A tyrosine on an exposed strand offered the binder both its backbone and its aromatic ring. It lay among acidic residues and other tyrosines on the target, a bacterial haloacid dehalogenase-like hydrolase.

Target sequence: MKNLYLFDICGTIYRSNTTFDFLEFYLKENKRFKLYRTIYKSFFWKIINRALRSWLHYDLTRTLALRFLKGTSYSELSKQAKLFTEVYLSQVRNIEIYNTIEHLISIDKSKVILVSATIDVVAEAVADSLHCEQYYSTALEYKDGVCTGKMVKDLLGNKCMFLNEQGILHQIKSFFTDDLTDTDVLEYSEIKNIVCYPKTQKRWIKLIAQKKWEVAMLEY

Starting nanobody: QVQLVESGGGVVQPGRSLRLSCAASGFDSSITYMGWYRQAPGKQRELVARINLFDGKINYADSVKGRFTISRDNSKNTMYLQMNSLKPEDTAVYYCAAWRAGGRGLNADHWGQGTQVTVSS

Backbone model:
């Protein structure tokens, strides 16, 4: 029975890469992070990271960025993620999708699930702001409530496998995503909602034609 | 290995109380939440209450707010669910559960075997 409504967070609900935008929000006064940001925007670093993602399915930029959270308590990260959601994300909502989630939750909140590669404290803050009871995200590692900067669970590129393990994959009525790496989850969704930006439009059109999918395209 | 053992279930009349216990062992440092789920016959399992082990924040399902209280005794590594003003709708198998951060939903990382609670007149 297909009755679940799944939503990505990054690029879908918000016009934001929420992991990196959170790091910039929280670490705005951190000079070492600012230097690192300059490095990972360089031409050679981008080539190296693209190669690692293609050949080894490894995002070095993201992995090293999260190390800047080492030594921060869960409580502090959670507080900062809540503030980030209230102050920053509130200004970059995709309003139609945001309103759709609120509407579905008002009808039957047990049917709405957020699924994102963003980090745990951000996903929880977003879920709480929407009164959404259910979410799955990337999980940071904590030792005695202190972040180690590592991940214990990473949904980047792994949403389909994870949703299958949760017994959810075959129950998806509708899935909203902007991310071309989510095509494996879209295959299992009865209704496919694609949040389309100009930069990805041609790739989506090609994929939809190749797959012979019927989709709802939400252009931004 | 993580082990969760529930106790305290039983048969009670409407309006009465029960207290469930969950003895926990084998937690690694990444376990962030403990909580109680319940599953009534023919229904989907639902989260009843959870507690964040790092900051103590508690959340309840709307159906049990004001009637159920989750608590934890860290010295005994035991979680409790005090269930007051029980209704026939509360009849279910109650499961103790534990999970890492990055998830809130129908499933947890570790489950107990469940304890039956029956509320009938």
């Amino acid at each position: 029975m297909k009755n679940l409504y799944l939503f990505d967070i990054c690029g879908t609900i918000y016009r934001s890469n929420t992991t990196f935008d959170f790091l910039e929000f929280y670490l705005k006064e951190n000079k070492r992070f600012k230097l690192y940001r300059t490095i990972y925007k360089s031409f050679f670093w981008k080539i190296i990271n693209r190669a690692l993602r293609s050949w080894l399915h490894y995002d070095l930029t993201r992995t090293l960025a999260l190390r800047f959270l080492k030594g921060t308590s869960y409580s502090e990260l959670s507080k900062q993620a809540k503030l980030f959601t209230e102050v920053y994300l509130s200004q970059v909502r995709n309003i139609e999708i945001y309103n759709t989630i609120e509407h579905l939750i008002s009808i039957d909140k047990s049917k709405v699930i957020l699924v994102s590669a963003t980090i745990d404290v951000v996903a929880e803050a977003v879920a709480d702001s929407l009164h959404c009871e259910q979410y799955y995200s990337t999980a940071l590692e904590y030792k005695d409530g202190v972040c180690t900067g590592k991940m214990v669970k990473d949904l980047l590129g792994n949403k389909c496998m994870f949703l299958n393990e949760q017994g959810i994959l075959h129950q998806i009525k509708s899935f909203f995503t902007d991310d071309l790496t989510d095509t494996d989850v879209l295959e299992y969704s009865e209704i496919k909602n694609i949040v389309c930006y100009p930069k990805t439009q041609k790739r989506w059109i090609k994929l939809i034609a190749q797959k012979k999918w019927e989709v709802a395209m939400l252009e931004y | 290995q993580v082990q969760l053992v529930e106790s305290g279930g039983g048969v009670v009349q409407p309006g009465r109380s029960l207290r469930l216990s969950c003895a926990a062992s084998g937690f690694d440092s990444s376990i962030t939440y403990m909580g109680w789920y319940r599953q009534a016959p023919g229904k989907q399992r639902e989260l009843v209450a959870r507690i964040n082990l790092f900051d103590g924040k508690i959340n309840y399902a709307d159906s049990v707010k004001g009637r159920f209280t989750i608590s934890r005794d860290n010295s005994k590594n035991t979680m409790y669910l005090q269930m007051n003003s029980l209704k026939p709708e509360d009849t279910a198998v109650y499961y103790c559960a534990a999970w890492r951060a990055g998830g809130r939903g129908l499933n947890a990382d570790h489950w107990g075997q469940g304890t039956q609670v029956t509320v009938s007149s």

Every structure here was predicted, and every binding outcome was computed from those structures rather than measured. Numbering is sequential along each chain, not an antibody scheme, and all mutations were in the binder.

## Candidate 1: Gly102Ala

Gly102, in CDR3, paired its backbone with that of target Ser137 and hydrogen-bonded to target Lys153. The predicted effect of Gly102Ala, judged against the start, was a reduction in binding. Alanine kept the pairing and touched target Ala139, but lost the Lys153 bond. Even a methyl group may have shifted the loop.

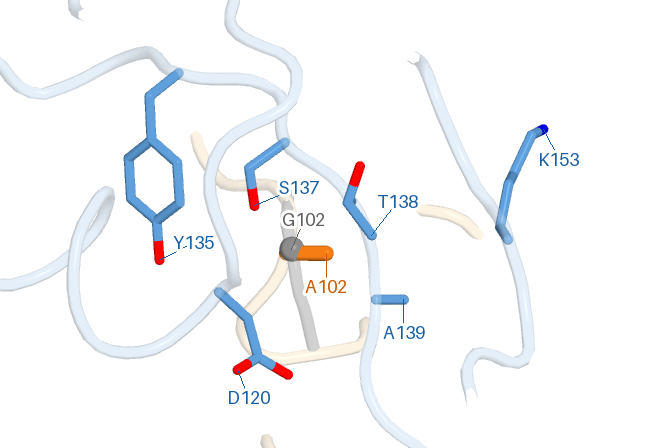
Gly102Ala near target Ser137, Ala139 and Lys153, with the old residue gray, the new one orange and target residues blue. These views use one predicted model apiece and draw its polar contacts as dashes; the text follows the consensus of the predictions, so the two can differ.

## Candidate 2: Ala101Lys

Ala101, also in CDR3, rested against target Asp120. With Ala101Lys, predicted binding went down sharply. The binder could not be placed reliably, so no contacts explained the loss. Perhaps lysine was too long to fit, despite the opposite charge nearby.

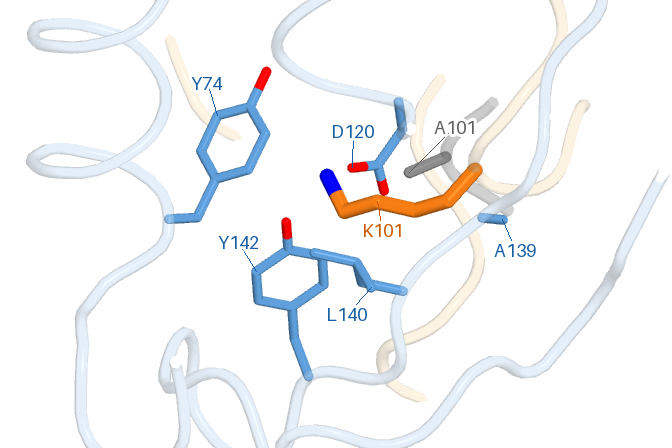
Ala101Lys near target Asp120, Ala139 and Tyr142.

## Candidate 3: Tyr33Asp

Tyr33, in CDR1, hydrogen-bonded to Glu124 on a target helix. Modelled binding after Tyr33Asp was reduced, and the start remained the current lead. Aspartate found no lasting partner, probably because it was much shorter and could not donate a hydrogen bond to glutamate.

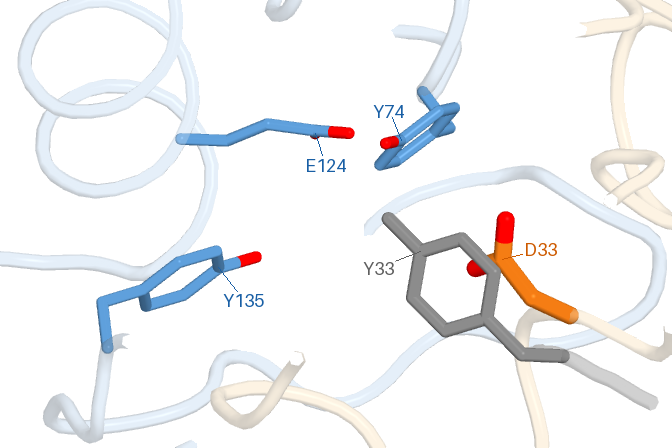
Tyr33Asp near target Tyr74, Glu124 and Tyr135.

## Candidate 4: Gly103Asn

Gly103, in CDR3, only grazed target Tyr135, Tyr136 and Lys153. Gly103Asn helped predicted binding and became the current lead. Asparagine settled against target Tyr136, while binder Tyr33 gained a hydrogen bond to target Tyr135 and binder Leu106 met target Gln134. The side chain likely filled unused space beside the strand.

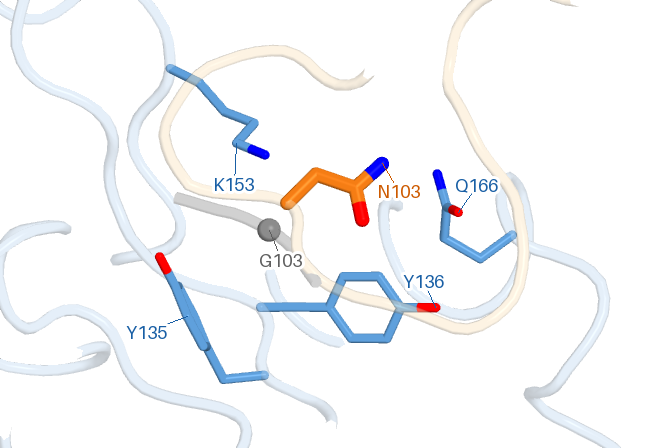
Gly103Asn near target Tyr135, Tyr136 and Lys153.

## Candidate 5: Phe54Ile

Phe54, in CDR2, lay against target Tyr74, Tyr142 and Gly145. Carrying Phe54Ile, the modelled complex appeared about as stable as the current lead, which was retained. Isoleucine touched only Tyr74. Binder Arg50 gained a bond to the target's Glu133 backbone, while binder Tyr33 lost its bond to target Tyr135. These changes may have cancelled, or hydrophobic cover for Tyr74 may have sufficed.

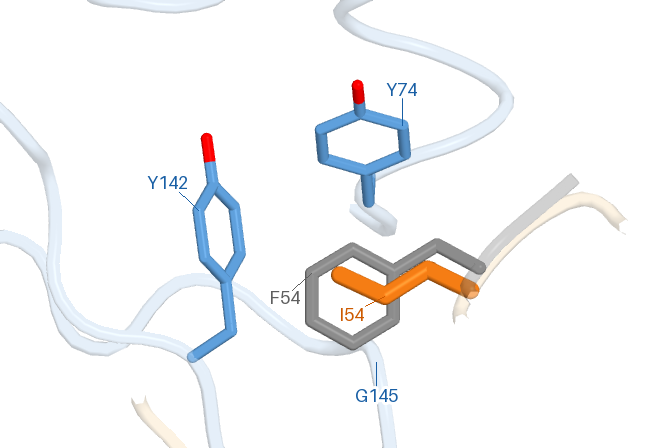
Phe54Ile near target Tyr74, Tyr142 and Gly145.

## Candidate 6: Ser30Asn + Leu106Pro

Ser30, in CDR1, had no consistent partner. Leu106, in CDR3, touched target Gln134 and bonded through its backbone to target Tyr136. The pair's computed effect on binding was an improvement, and both mutations joined the current lead.

Asn30 hydrogen-bonded to the target backbone at Leu140 and Tyr142 and touched Val152. Pro106 gave up the backbone bond but nestled against target Ile113, Gln134 and Tyr136. Asparagine's longer reach and proline's compact, rigid ring were both plausible causes, and neither was tested alone.

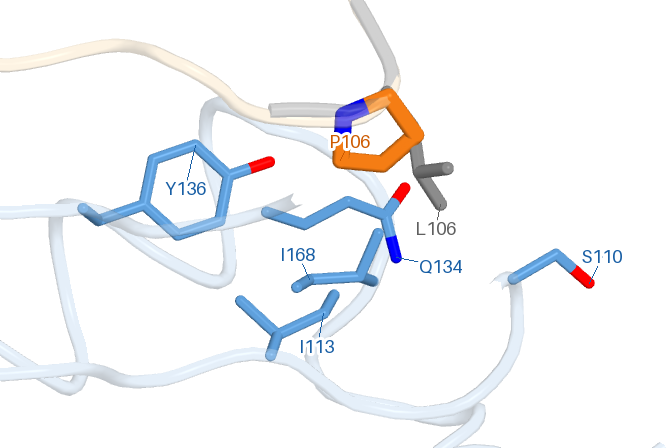
Leu106Pro near target Ile113, Gln134 and Tyr136.

## Candidate 7: Tyr33Pro + Gly105Ala

Tyr33 now hydrogen-bonded to target Glu124 and Tyr135, while Gly105 in CDR3 skimmed the target strand from Gln134 to Tyr136. With both mutated, predicted binding fell steeply. Ala105 leaned on target Tyr136, but Pro33 held nothing steadily. Losing the tyrosine's bonds probably contributed, though either mutation could have strained its loop.

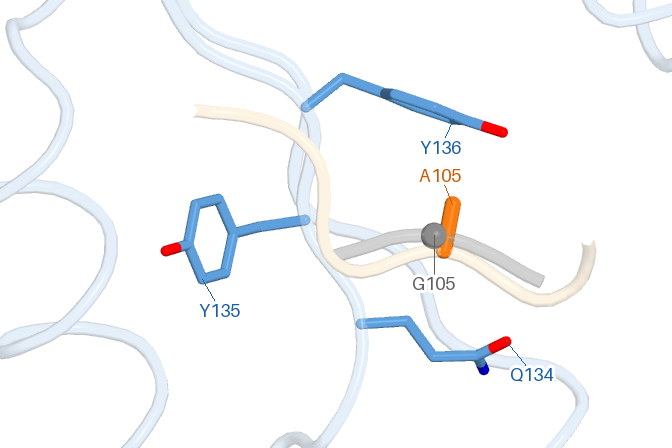
Gly105Ala near target Gln134, Tyr135 and Tyr136.

## Candidate 8: Arg104Tyr

Arg104, in CDR3, formed a salt bridge with target Asp128 and hydrogen-bonded to the target backbone at Cys132 and Glu133. It also lay against target Tyr135 and paired with its backbone. Predicted binding after Arg104Tyr was reduced. Only the Tyr135 contacts survived, suggesting that a ring could replace arginine's packing but not its charged, hydrogen-donating tip.

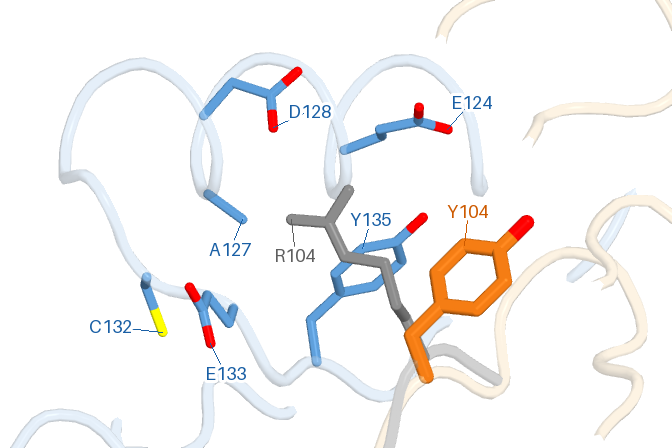
Arg104Tyr near target Asp128, Cys132, Glu133 and Tyr135.

## Candidate 9: Tyr33His + Gly102Phe

Tyr33 bonded to target Glu124 and Tyr135, and Gly102 to target Ser137 and Lys153. Replacing them together hurt predicted binding badly. His33 scarcely reached the target. Phe102 kept the Ser137 pairing and pressed on target Ala139, Lys153 and Phe162, but lost the Lys153 hydrogen bond. Binder Arg104 also lost its salt bridge, and binder Asn30 its bond to target Leu140. The bulky ring may have displaced CDR3, although its share could not be separated from histidine's.

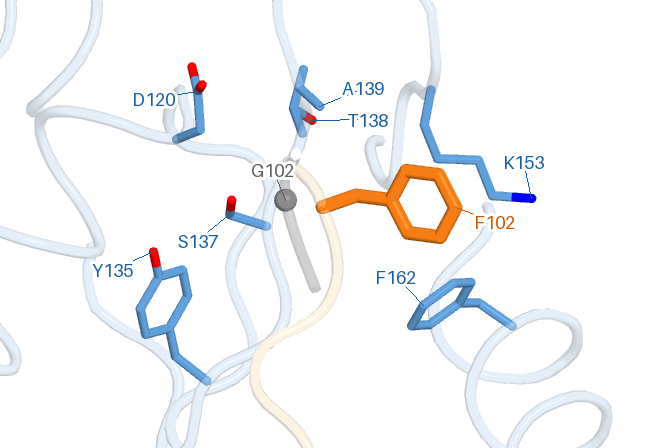
Gly102Phe near target Ser137, Ala139, Lys153 and Phe162.

## Candidate 10: Asn30Ser + Arg104His

Asn30 contacted target Leu140, Tyr142 and Val152, while Arg104 engaged target Asp128, Cys132, Glu133 and Tyr135. Carrying both mutations, the modelled complex appeared far less stable than the current lead. Ser30 disengaged, and His104 kept Glu133 and Tyr135 but lost Asp128 and Cys132. Binder Ser29 and Tyr33 also lost their bonds to target Tyr142 and Glu124, respectively. The shorter side chains likely loosened CDR1 and CDR3 at once.

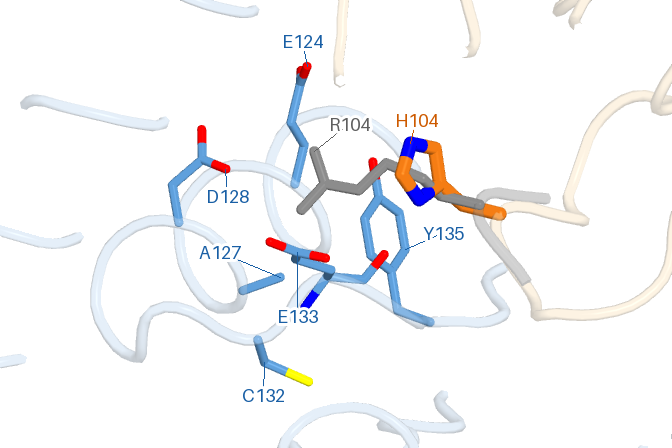
Arg104His near target Asp128, Glu133 and Tyr135.

## Candidate 11: Tyr33Pro + Asn52Ser

Tyr33 and Asn52, the latter in CDR2, shared target Glu124 as a hydrogen-bond partner, and also bonded to target Tyr135 and Tyr74, respectively. The predicted effect of mutating both was a reduction in binding. Neither replacement maintained a contact, and binder Arg104 lost its bonds to target Cys132 and Glu133. A dismantled polar network was the likely cause, with each mutation's part unresolved.

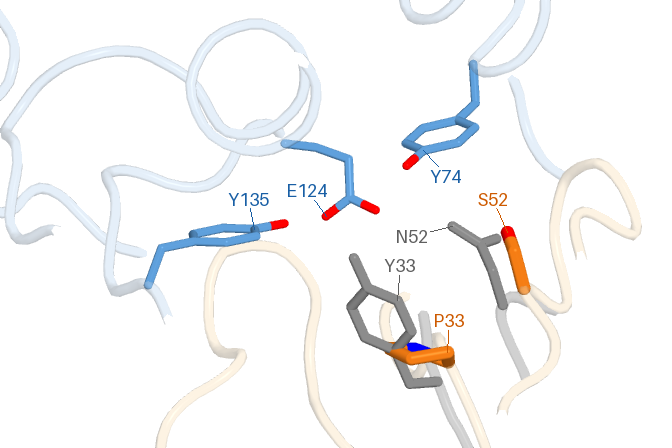
Tyr33Pro + Asn52Ser near target Tyr74, Glu124 and Tyr135.

## Candidate 12: Gly102Asp

Gly102 still held target Ser137 and Lys153 through its backbone. With Gly102Asp, computed binding went down. Aspartate kept the Ser137 pairing and formed a salt bridge with Lys153, but lost the backbone bond to that lysine and sat close to negatively charged target Asp120. Repulsion may have added to the cost, but alanine and phenylalanine had lost the same bond, suggesting that side chains in general fitted poorly here.

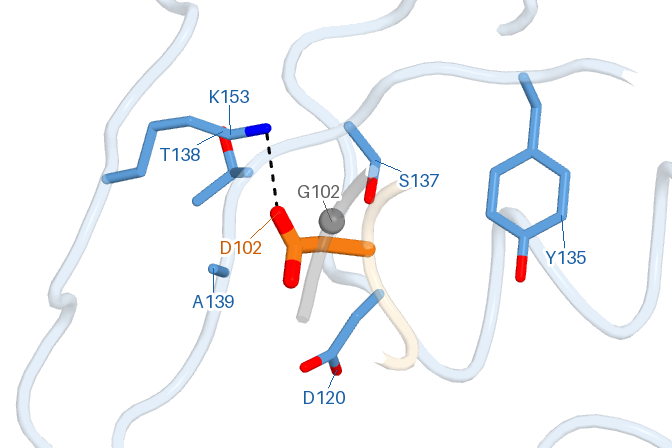
Gly102Asp near target Asp120, Ser137 and Lys153.

## Candidate 13: Thr32Val

Thr32, in CDR1, made only glancing contact with target Tyr74. Predicted binding after Thr32Val was improved, and the mutation entered the current lead. Valine, similar in shape but with a methyl replacing the hydroxyl, packed against Tyr74 and probably suited its ring better. Binder Asp55 gained a salt bridge with target Lys82, and binder Ser29 moved its hydrogen bond from the target's Tyr142 backbone to that of Asp144, although binder Asn30 left target Val152.

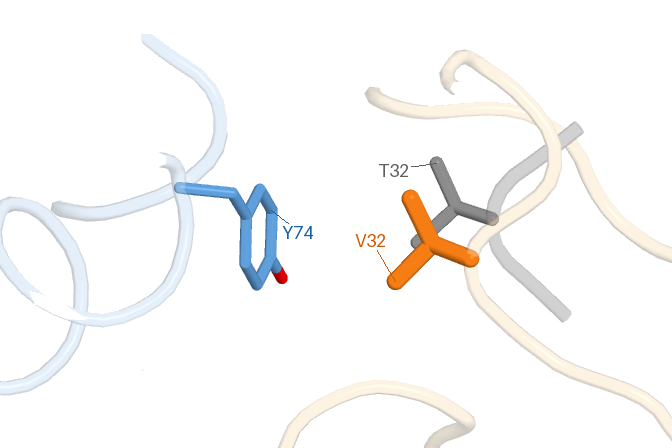
Thr32Val beside target Tyr74.

## Candidate 14: Asn103Ser

Asn103 rested on target Tyr136. Shortening it to serine hurt predicted binding, so asparagine stayed. Serine only brushed the target, as glycine had, and binder Lys57 lost a salt bridge with target Asp128. The position seemed to need enough side chain to reach Tyr136.

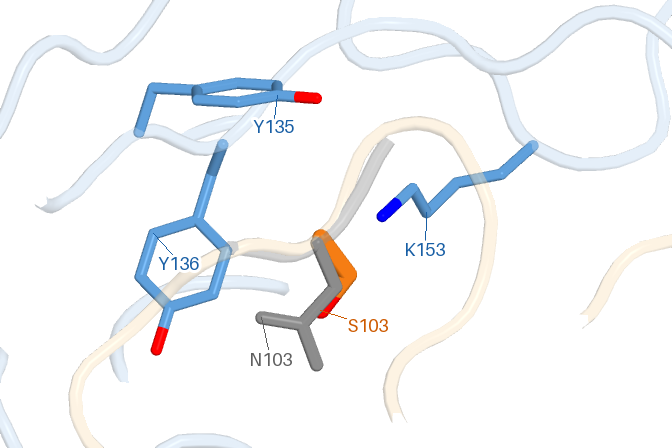
Asn103Ser near target Tyr135, Tyr136 and Lys153.

## What the predictions favored

The best design was candidate 13, carrying Ser30Asn + Thr32Val + Gly103Asn + Leu106Pro. Its interface was modelled with confidence, and its predicted binding was far better than the start's.

Final sequence: QVQLVESGGGVVQPGRSLRLSCAASGFDSNIVYMGWYRQAPGKQRELVARINLFDGKINYADSVKGRFTISRDNSKNTMYLQMNSLKPEDTAVYYCAAWRAGNRGPNADHWGQGTQVTVSS

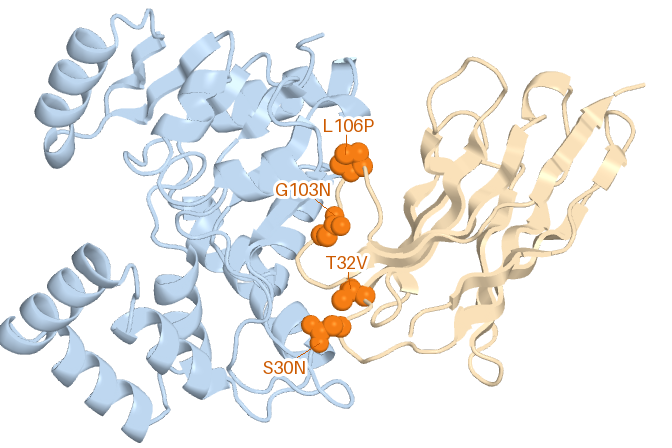
The final complex, with the target pale blue, the binder pale orange and the side chains changed from the start as orange spheres.

The predictions favored a CDR3 fitted closely along the target's Gln134 to Ser137 strand. That meant a small alanine at binder position 101, glycine at 102, asparagine at 103 to meet target Tyr136, and arginine at 104 to join target Asp128 to the nearby backbone.

In CDR1 they favored nonpolar valine at 32 against target Tyr74, and tyrosine at 33 reaching target Glu124 and Tyr135. Asparagine at 30, bonding to the target's loop backbone, and proline at 106, covering target Ile113 and Tyr136, were favored as a pair. Binder position 54 accepted either hydrophobic residue tried.

The models argued against lysine at 101, added side chains at 102, shortening 103, and replacing binder Tyr33 or Arg104. Extra packing or a new salt bridge at 102 did not make up for what was lost.